Biochemist: The target is plastocyanin from Halobacteria, possibly just one domain of the protein.

The target sequence is: MDRRRFLAAVGTAASLSLAGCGGALGKDDYDVGMTGTAFRPYSLTASVGDEVVWKNTSTRAHTVTADADQIPDGADYFASGGYDSEEAAREAWDGANGAITSDDYYRHTFEVPGTYTYLCIPHEQAGMVGTVTVEE

The starting design, a 68-residue minibinder, is: SITFKQMVDNNVDKFSPDLKDLYAQLRELVKNGGSKEAKLAILDKMLAKVTDEDQRAKLQNMREMLEQ

Predicted structure:
Amino acid sequence: MDRRRFLAAVGTAASLSLAGCGGALGKDDYDVGMTGTAFRPYSLTASVGDEVVWKNTSTRAHTVTADADQIPDGADYFASGGYDSEEAAREAWDGANGAITSDDYYRHTFEVPGTYTYLCIPHEQAGMVGTVTVEE
Amino acid sequence: SITFKQMVDNNVDKFSPDLKDLYAQLRELVKNGGSKEAKLAILDKMLAKVTDEDQRAKLQNMREMLEQ
Repeated sequence: MDRRRFLAAVGTAASLSLAGCGGALGKDDYDVGMTGTAFRPYSLTASVGDEVVWKNTSTRAHTVTADADQIPDGADYFASGGYDSEEAAREAWDGANGAITSDDYYRHTFEVPGTYTYLCIPHEQAGMVGTVTVEE
Repeated sequence: SITFKQMVDNNVDKFSPDLKDLYAQLRELVKNGGSKEAKLAILDKMLAKVTDEDQRAKLQNMREMLEQ
């Protein structure tokens, strides 16, 4: 059973300081939220072997789509919908395939250390991008 | 990938009226090559005033993007 080991987002303690209602309210069942046009947090640090959980906390459809030019050498490509290249993920989005709909989740386990950049295809022009830094 | 300037320019209409003057100042700093420290100071002023969750997340992301 994997334990959640992700720390608070870089640059904000607000995601860890959820109002002081019981300890369970300080722990979301996801690591990265998807708001109307942003990933929250922007930057996440994980360890090799960690599963990162995204949740669509908005009413808009989103994607999690790795930027193929900005993942570590040897890392598996990842995209919501299960595409194995950025080109395939973007082509699928022409038909709105690969969507993470409201209140739904996307998960990926990171096995290669390094910094991964990812984006939301429909909202990348609004700057809906994020990073995961995977440490040994 | 999107640059900091593109992110700032693409979001000009996303902020509530009480943030618009600060955002215009941020845009002028970006246009004129203003210092990282001046841009961070404006973002921090906006973060202190913002109440909308999506707007806050975008300002936090801009701040982190600028610090990288």

Where is the site?

Structural biologist: It spans the target's loop residues Thr12, Thr35, Thr37 through Tyr42 and Gly127, helical Glu124 through Ala126, and strand residues Ser43 and Val129. Every structure and binding effect here is computed, not measured. The starting design, our first baseline, has no reliable placement on the target.

Biochemist: What happens when the binder gets p.Ala57Asp?

Structural biologist: Computed binding goes up sharply, and this becomes the baseline. The binder now has a defined position. Asp57, in helix 4, forms a salt bridge with target Arg40, hydrogen-bonds to Thr35 and Thr37, including the latter's backbone, and rests against Thr37 and Ala38. A carboxylate offers charge and hydrogen-bond acceptors that alanine lacks, which plausibly anchors the helix.

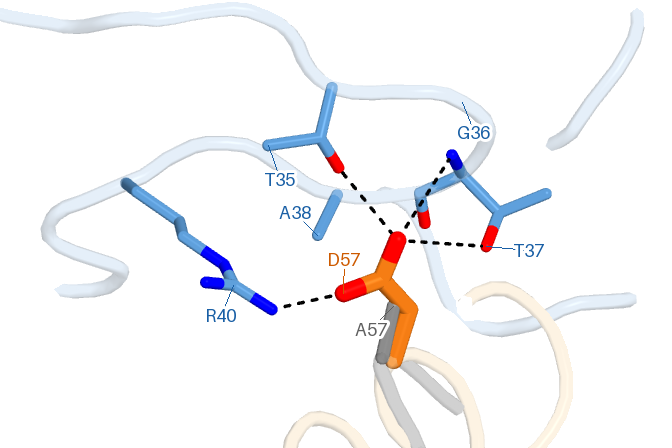
The p.Ala57Asp site by target Thr35, Thr37 and Arg40, with the old binder overlaid on the new pose: old side chain gray, new orange, target residues blue. Throughout, dashed lines are the polar contacts of just the one model drawn; the text counts only contacts that most of the models share.

Biochemist: And p.Ile2Asn/p.Lys58Tyr?

Structural biologist: The pair is predicted to be severely damaging. Ile2, in the binder's opening loop, lies against target Glu124 and Gln125, and Lys58, in helix 4, against Ala126. The variant cannot be placed reliably. Either losing a hydrophobic contact or introducing a bulky ring could be responsible.

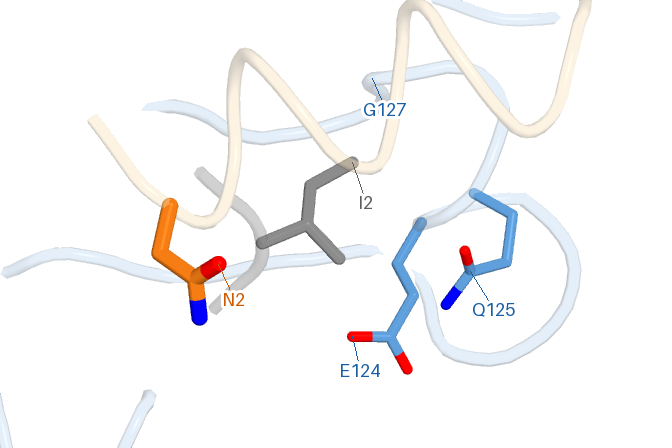
The p.Ile2Asn change, overlaid on the baseline pose near target Glu124, Gln125 and Gly127.

Biochemist: How does p.Asn61Arg/p.Met65Val fare, with both changes in helix 4?

Structural biologist: It is far inferior by the score. Baseline Asn61 hydrogen-bonds to the target backbone at Thr37, Ala126 and Gly127, while Met65 only grazes Tyr42. No dependable arrangement survives. Arginine may be too long for a spot where a small amide bridges two stretches of backbone, though the valine could contribute.

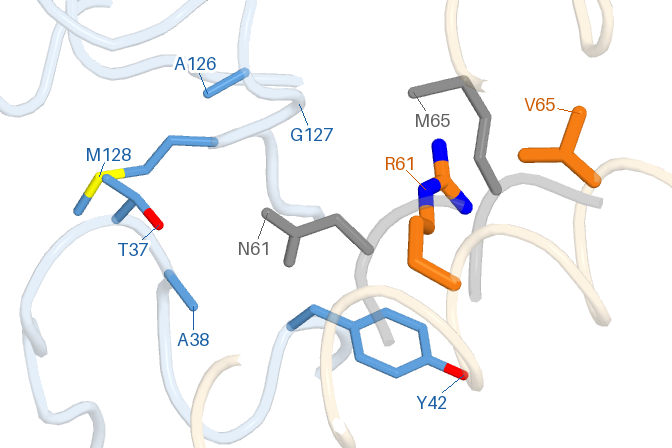
The p.Asn61Arg/p.Met65Val changes with target Thr37, Tyr42, Ala126 and Gly127.

Biochemist: What about p.Asp57Tyr/p.Glu64Ala?

Structural biologist: By the model, it is much less likely to bind, and its position becomes uncertain. Tyrosine cannot reproduce Asp57's salt bridge to target Arg40, and alanine removes most of the helix 4 side chain that leans on target Tyr42. Both losses could matter.

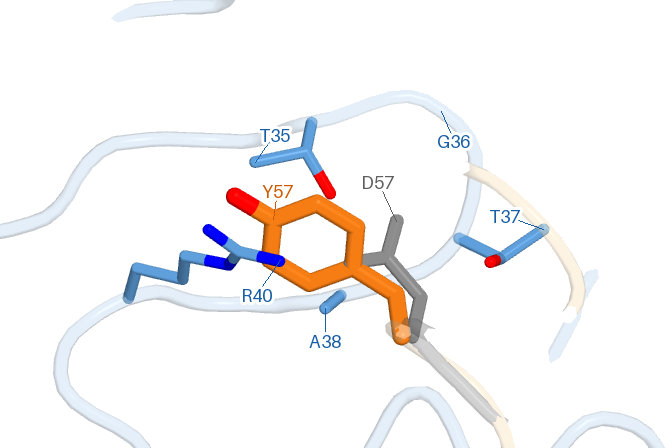
The p.Asp57Tyr change, overlaid on the baseline pose near target Thr35, Thr37 and Arg40.

Biochemist: What does p.Asn10Leu/p.Glu64Arg do?

Structural biologist: It is predicted to destabilize the complex greatly. Asn10, in helix 1, hydrogen-bonds to target Gln125, which a leucine side chain cannot do, and arginine reverses the charge beside target Tyr42. With no trustworthy model of the new interface, I cannot separate those effects.

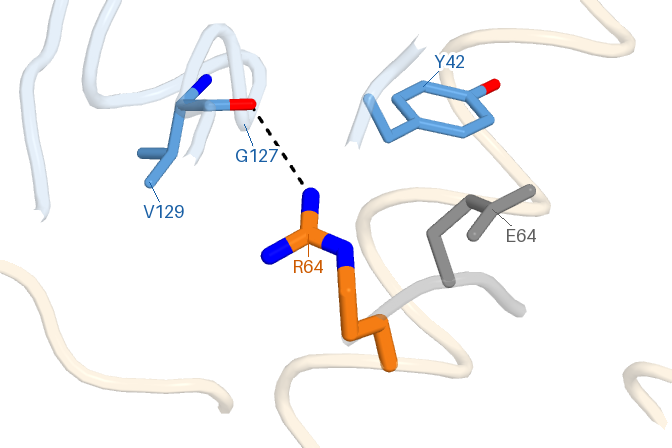
The p.Glu64Arg change with target Tyr42, Gly127 and Val129.

Biochemist: Next is p.Asp54Asn/p.Asn61Ile.

Structural biologist: Computed binding goes down steeply, leaving no clear docking position. Asp54, in helix 4, has a salt bridge to target Arg60 that neutral asparagine cannot keep. Isoleucine, meanwhile, has no polar group to replace Asn61's hydrogen bonds to the target backbone.

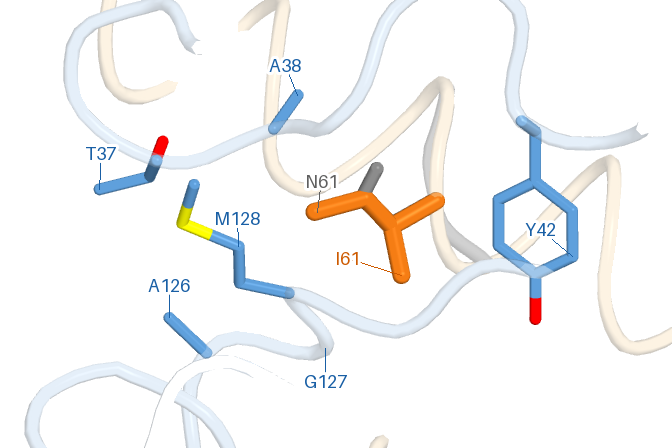
The p.Asn61Ile change, overlaid on the baseline pose near target Thr37, Ala126 and Gly127.

Biochemist: And with a different partner, p.Asp54Asn/p.Glu64Tyr?

Structural biologist: That is also far inferior by the score, with no settled placement. The charge facing target Arg60 goes again, and a ring replaces the glutamate against target Tyr42. Suspicion falls on the shared p.Asp54Asn, but both partner changes alter contacts too.

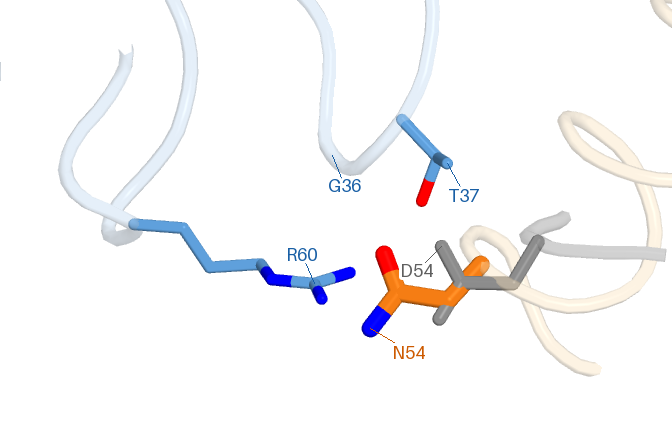
The p.Asp54Asn change with target Gly36, Thr37 and Arg60.

Biochemist: What comes of p.Ile2Phe/p.Lys14Phe, both in binder loops?

Structural biologist: The pair is predicted to be advantageous and becomes the baseline. Where Ile2 meets target Glu124 and Gln125, Phe2 covers Gln125, Gly127 and Val129. A flat ring plausibly suits the surface left open by glycine. Position 14 has no lasting target contact either way, though its contribution cannot be excluded.

Elsewhere, binder Asn10 switches to the backbone of target Gln125, Asn11 gains a hydrogen bond to the backbone of target Ala126, and Asp57 settles against target Thr35. Binder Ser1 loses its hydrogen bond to target Asp67, and Met7 its contact with target Ala126.

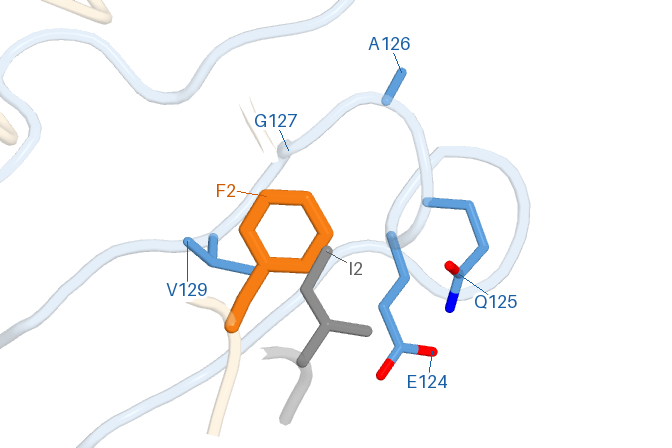
The p.Ile2Phe change with target Glu124, Gln125, Gly127 and Val129.

Biochemist: On that baseline, how does p.Met7Ser/p.Gln68Tyr do?

Structural biologist: It is much less likely to bind, by the model. Met7, in helix 1, sits against target Gly127, whereas the small serine only brushes Ala126 and Gly127. At the binder's tail, Tyr68 contacts target Tyr42 and Ser43 but lacks Gln68's hydrogen bond to Tyr42. Binder Lys58 gains a bond to the target's Thr37 backbone, while Asp57 loses its bond to Thr35. Thinner packing and lost hydrogen bonds may outweigh the gains.

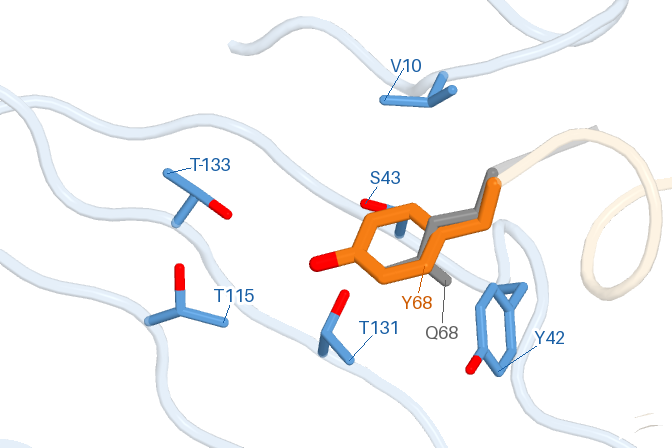
The p.Gln68Tyr change with target Tyr42 and Ser43.

Biochemist: What is the result for p.Asn11Tyr/p.Asp57Tyr?

Structural biologist: Heavy damage is predicted, and the binder's placement becomes unreliable. The changes remove two polar links: the amide of Asn11, in helix 1, to the backbone of target Ala126, and Asp57's carboxylate to target Thr35 and Arg40. Large rings probably substitute poorly for such short side chains.

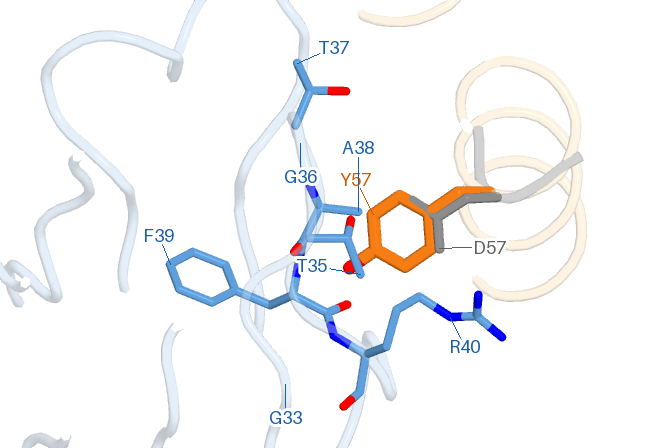
The p.Asp57Tyr change, overlaid on the baseline pose near target Thr35, Ala38 and Arg40.

Biochemist: And p.Phe2Arg/p.Asp57Arg?

Structural biologist: Computed binding goes down drastically, and no credible arrangement emerges. One arginine replaces the ring covering target Gly127 and Val129. The other puts a positive charge where Asp57 pairs with target Arg40, so repulsion is a reasonable guess, though not isolated here.

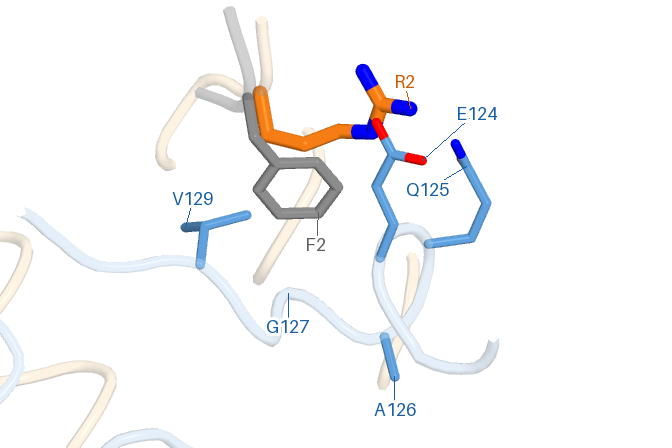
The p.Phe2Arg change, overlaid on the baseline pose near target Gln125, Gly127 and Val129.

Biochemist: What about p.Leu29Gln/p.Lys39Met?

Structural biologist: It is superior by the score, so both changes join the baseline. Position 29 is in the binder's helix 2 and position 39 in helix 3, and neither consistently touches the target before or after. The contacts do not explain the gain.

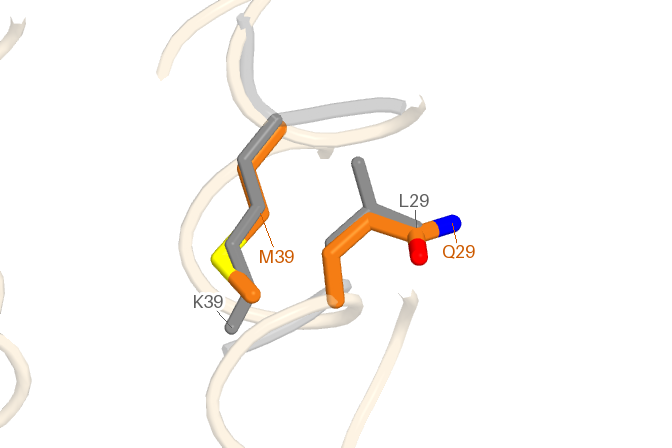
The p.Leu29Gln/p.Lys39Met changes, with no target residue close enough to draw.

Biochemist: How does p.Asp21Glu/p.Arg63Lys compare?

Structural biologist: It is predicted to be tolerated, with essentially no difference, and the baseline stays. Both changes preserve charge, in helices 2 and 4 respectively, and neither the old nor the new side chains keep contact with the target.

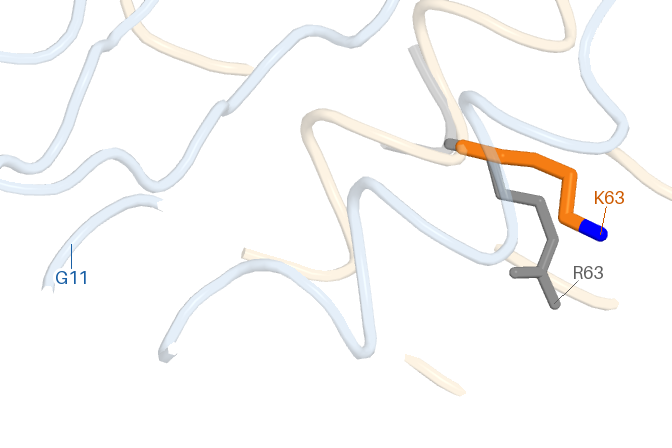
The p.Arg63Lys change with target Gly11.

Biochemist: What does p.Phe2Val do by itself?

Structural biologist: It is predicted to destabilize the complex substantially. Phe2 lies across target Gln125, Gly127 and Val129, while valine only skims those residues and Glu124. Binder Asp57 gains packing against target Arg40, and Asn61 a hydrogen bond to the target's Gly127 backbone, without making up the loss. This single change suggests that position 2 needs a large side chain to cover the patch.

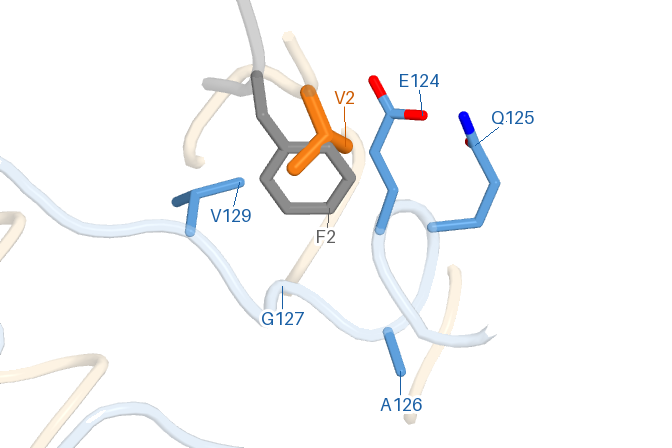
The p.Phe2Val change with target Glu124, Gln125, Gly127 and Val129.

Biochemist: And p.Lys58Thr/p.Asn61Phe?

Structural biologist: The model makes binding far less likely and cannot place the binder with confidence. In the current baseline, Lys58 hydrogen-bonds to target Thr37 and the backbone of Ala126, and Asn61 nestles against Ala38. Threonine is probably too short to span those partners, and phenylalanine may crowd the loop.

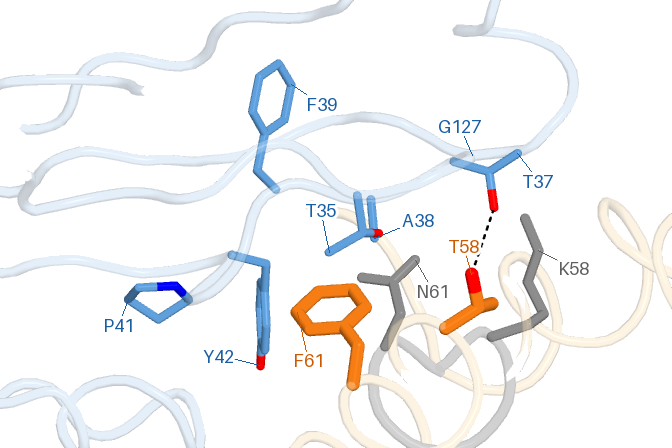
The p.Lys58Thr/p.Asn61Phe changes with target Thr37, Ala38 and Gly127.

Biochemist: At the same positions, what about p.Lys58Leu/p.Asn61Gln?

Structural biologist: This pair is far inferior by the score, again without a dependable position. Leucine has no amino group for target Thr37 and Ala126. Glutamine keeps the amide but adds a carbon beside target Ala38. Space may be tight there, although losing the lysine could account for the whole result.

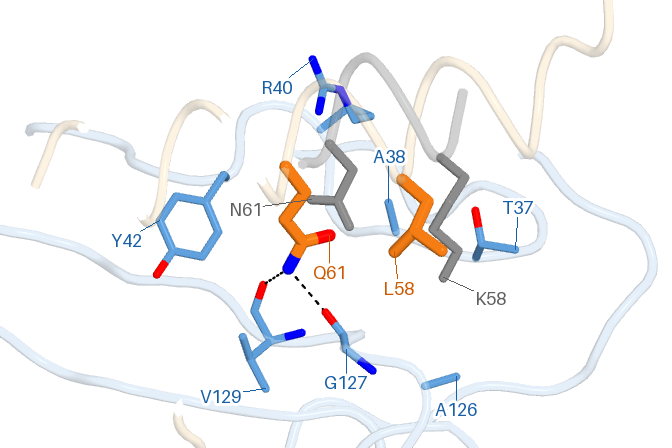
The p.Lys58Leu/p.Asn61Gln changes with target Thr37, Ala38 and Ala126.

Biochemist: What happens with p.Asp57Thr alone?

Structural biologist: Computed binding goes down, and the binder shifts. Thr57 touches target Arg40 but loses the salt bridge and the contacts with Thr35. Binder Asn61 leaves target Ala38 for Tyr42 and the Phe39 backbone, Glu64 trades the target's Tyr42 backbone for Ser43, and Gln68 comes away from Tyr42. A small polar group seems insufficient, and the negative charge probably holds helix 4 in register.

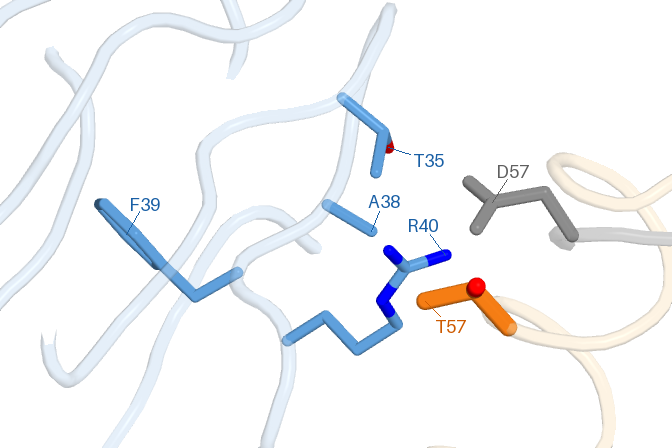
The p.Asp57Thr change with target Thr35, Ala38, Phe39 and Arg40.

Biochemist: And p.Val12Glu?

Structural biologist: It is predicted to be damaging. Neither side chain at this binder loop position has a lasting target contact, so the effect looks indirect. Binder Asp57 gains packing against target Arg40 but loses the salt bridge, and Asn61 leaves target Ala38. New hydrogen bonds to the target backbone, from Asp54 to Gly36 and Asn61 to Phe39, apparently do not compensate.

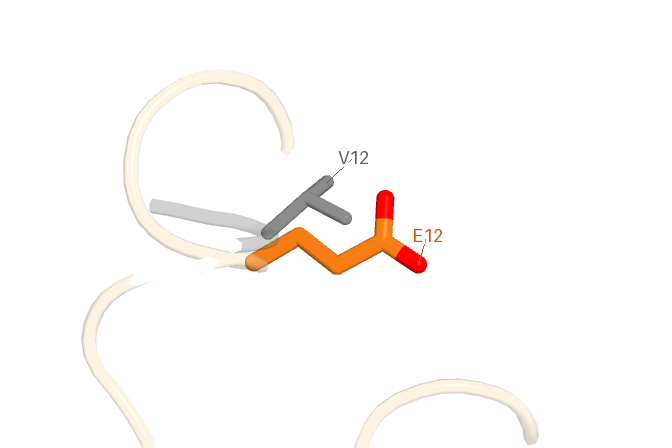
The p.Val12Glu change, with no target residue close enough to draw.

Biochemist: What does p.Asp21Glu do on its own?

Structural biologist: Computed binding is about unchanged, and the baseline stays. Both acids lack any regular contact with the target, so an extra carbon here seems to matter little.

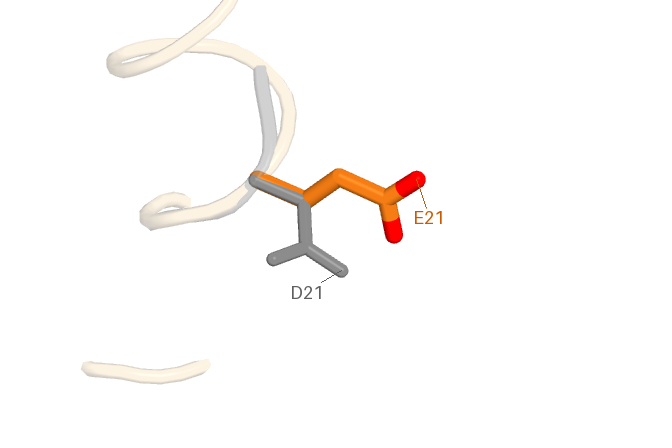
The p.Asp21Glu change, with no target residue close enough to draw.

Biochemist: Which design is best overall?

Structural biologist: The one carrying p.Ile2Phe/p.Lys14Phe/p.Leu29Gln/p.Lys39Met/p.Ala57Asp. It is far superior to the start by the score, and its interface is predicted with confidence.

Its sequence is: SFTFKQMVDNNVDFFSPDLKDLYAQLREQVKNGGSKEAMLAILDKMLAKVTDEDQRDKLQNMREMLEQ

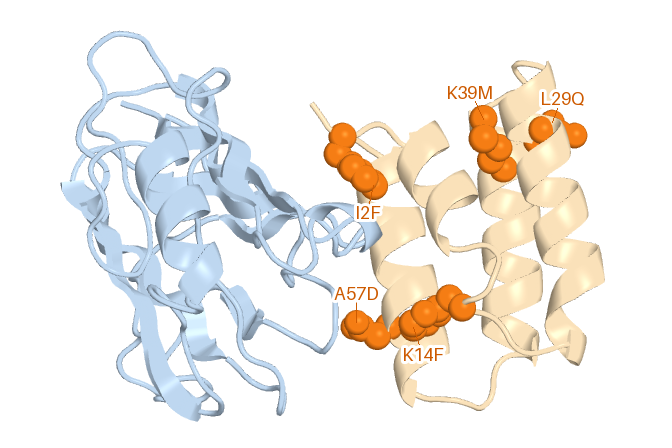
The final complex, with the target pale blue, the binder pale orange, and side chains that differ from the start as orange spheres.

Biochemist: So what does this target want from a binder?

Structural biologist: The predictions favor two anchors, each supported by single changes. One is a short acidic side chain at binder position 57, pairing with target Arg40 and hydrogen-bonding to Thr35. The other is a large hydrophobic side chain at position 2, best seen with phenylalanine, over target Gln125, Gly127 and Val129.

Around them, the binder's helix 1 supplies Met7 against target Gly127 and two small amides, Asn10 and Asn11, for the backbone of target Gln125 and Ala126. Helix 4 supplies the long donor Lys58 for target Thr37 and Ala126, Gln60 for Arg40, and compact Asn61 against Ala38. Binder Glu64, Met65 and Gln68 gather around target Tyr42. These supporting positions are less certain, because they change only in pairs or, for Gln60, not at all.

The predictions argue against removing or reversing the charge at binder position 57, shrinking position 2, or putting glutamate at position 12. They also suggest caution in neutralizing Asp54 or replacing the polar contacts at 10, 11, 58, 61 and 64 with bulky or greasy side chains.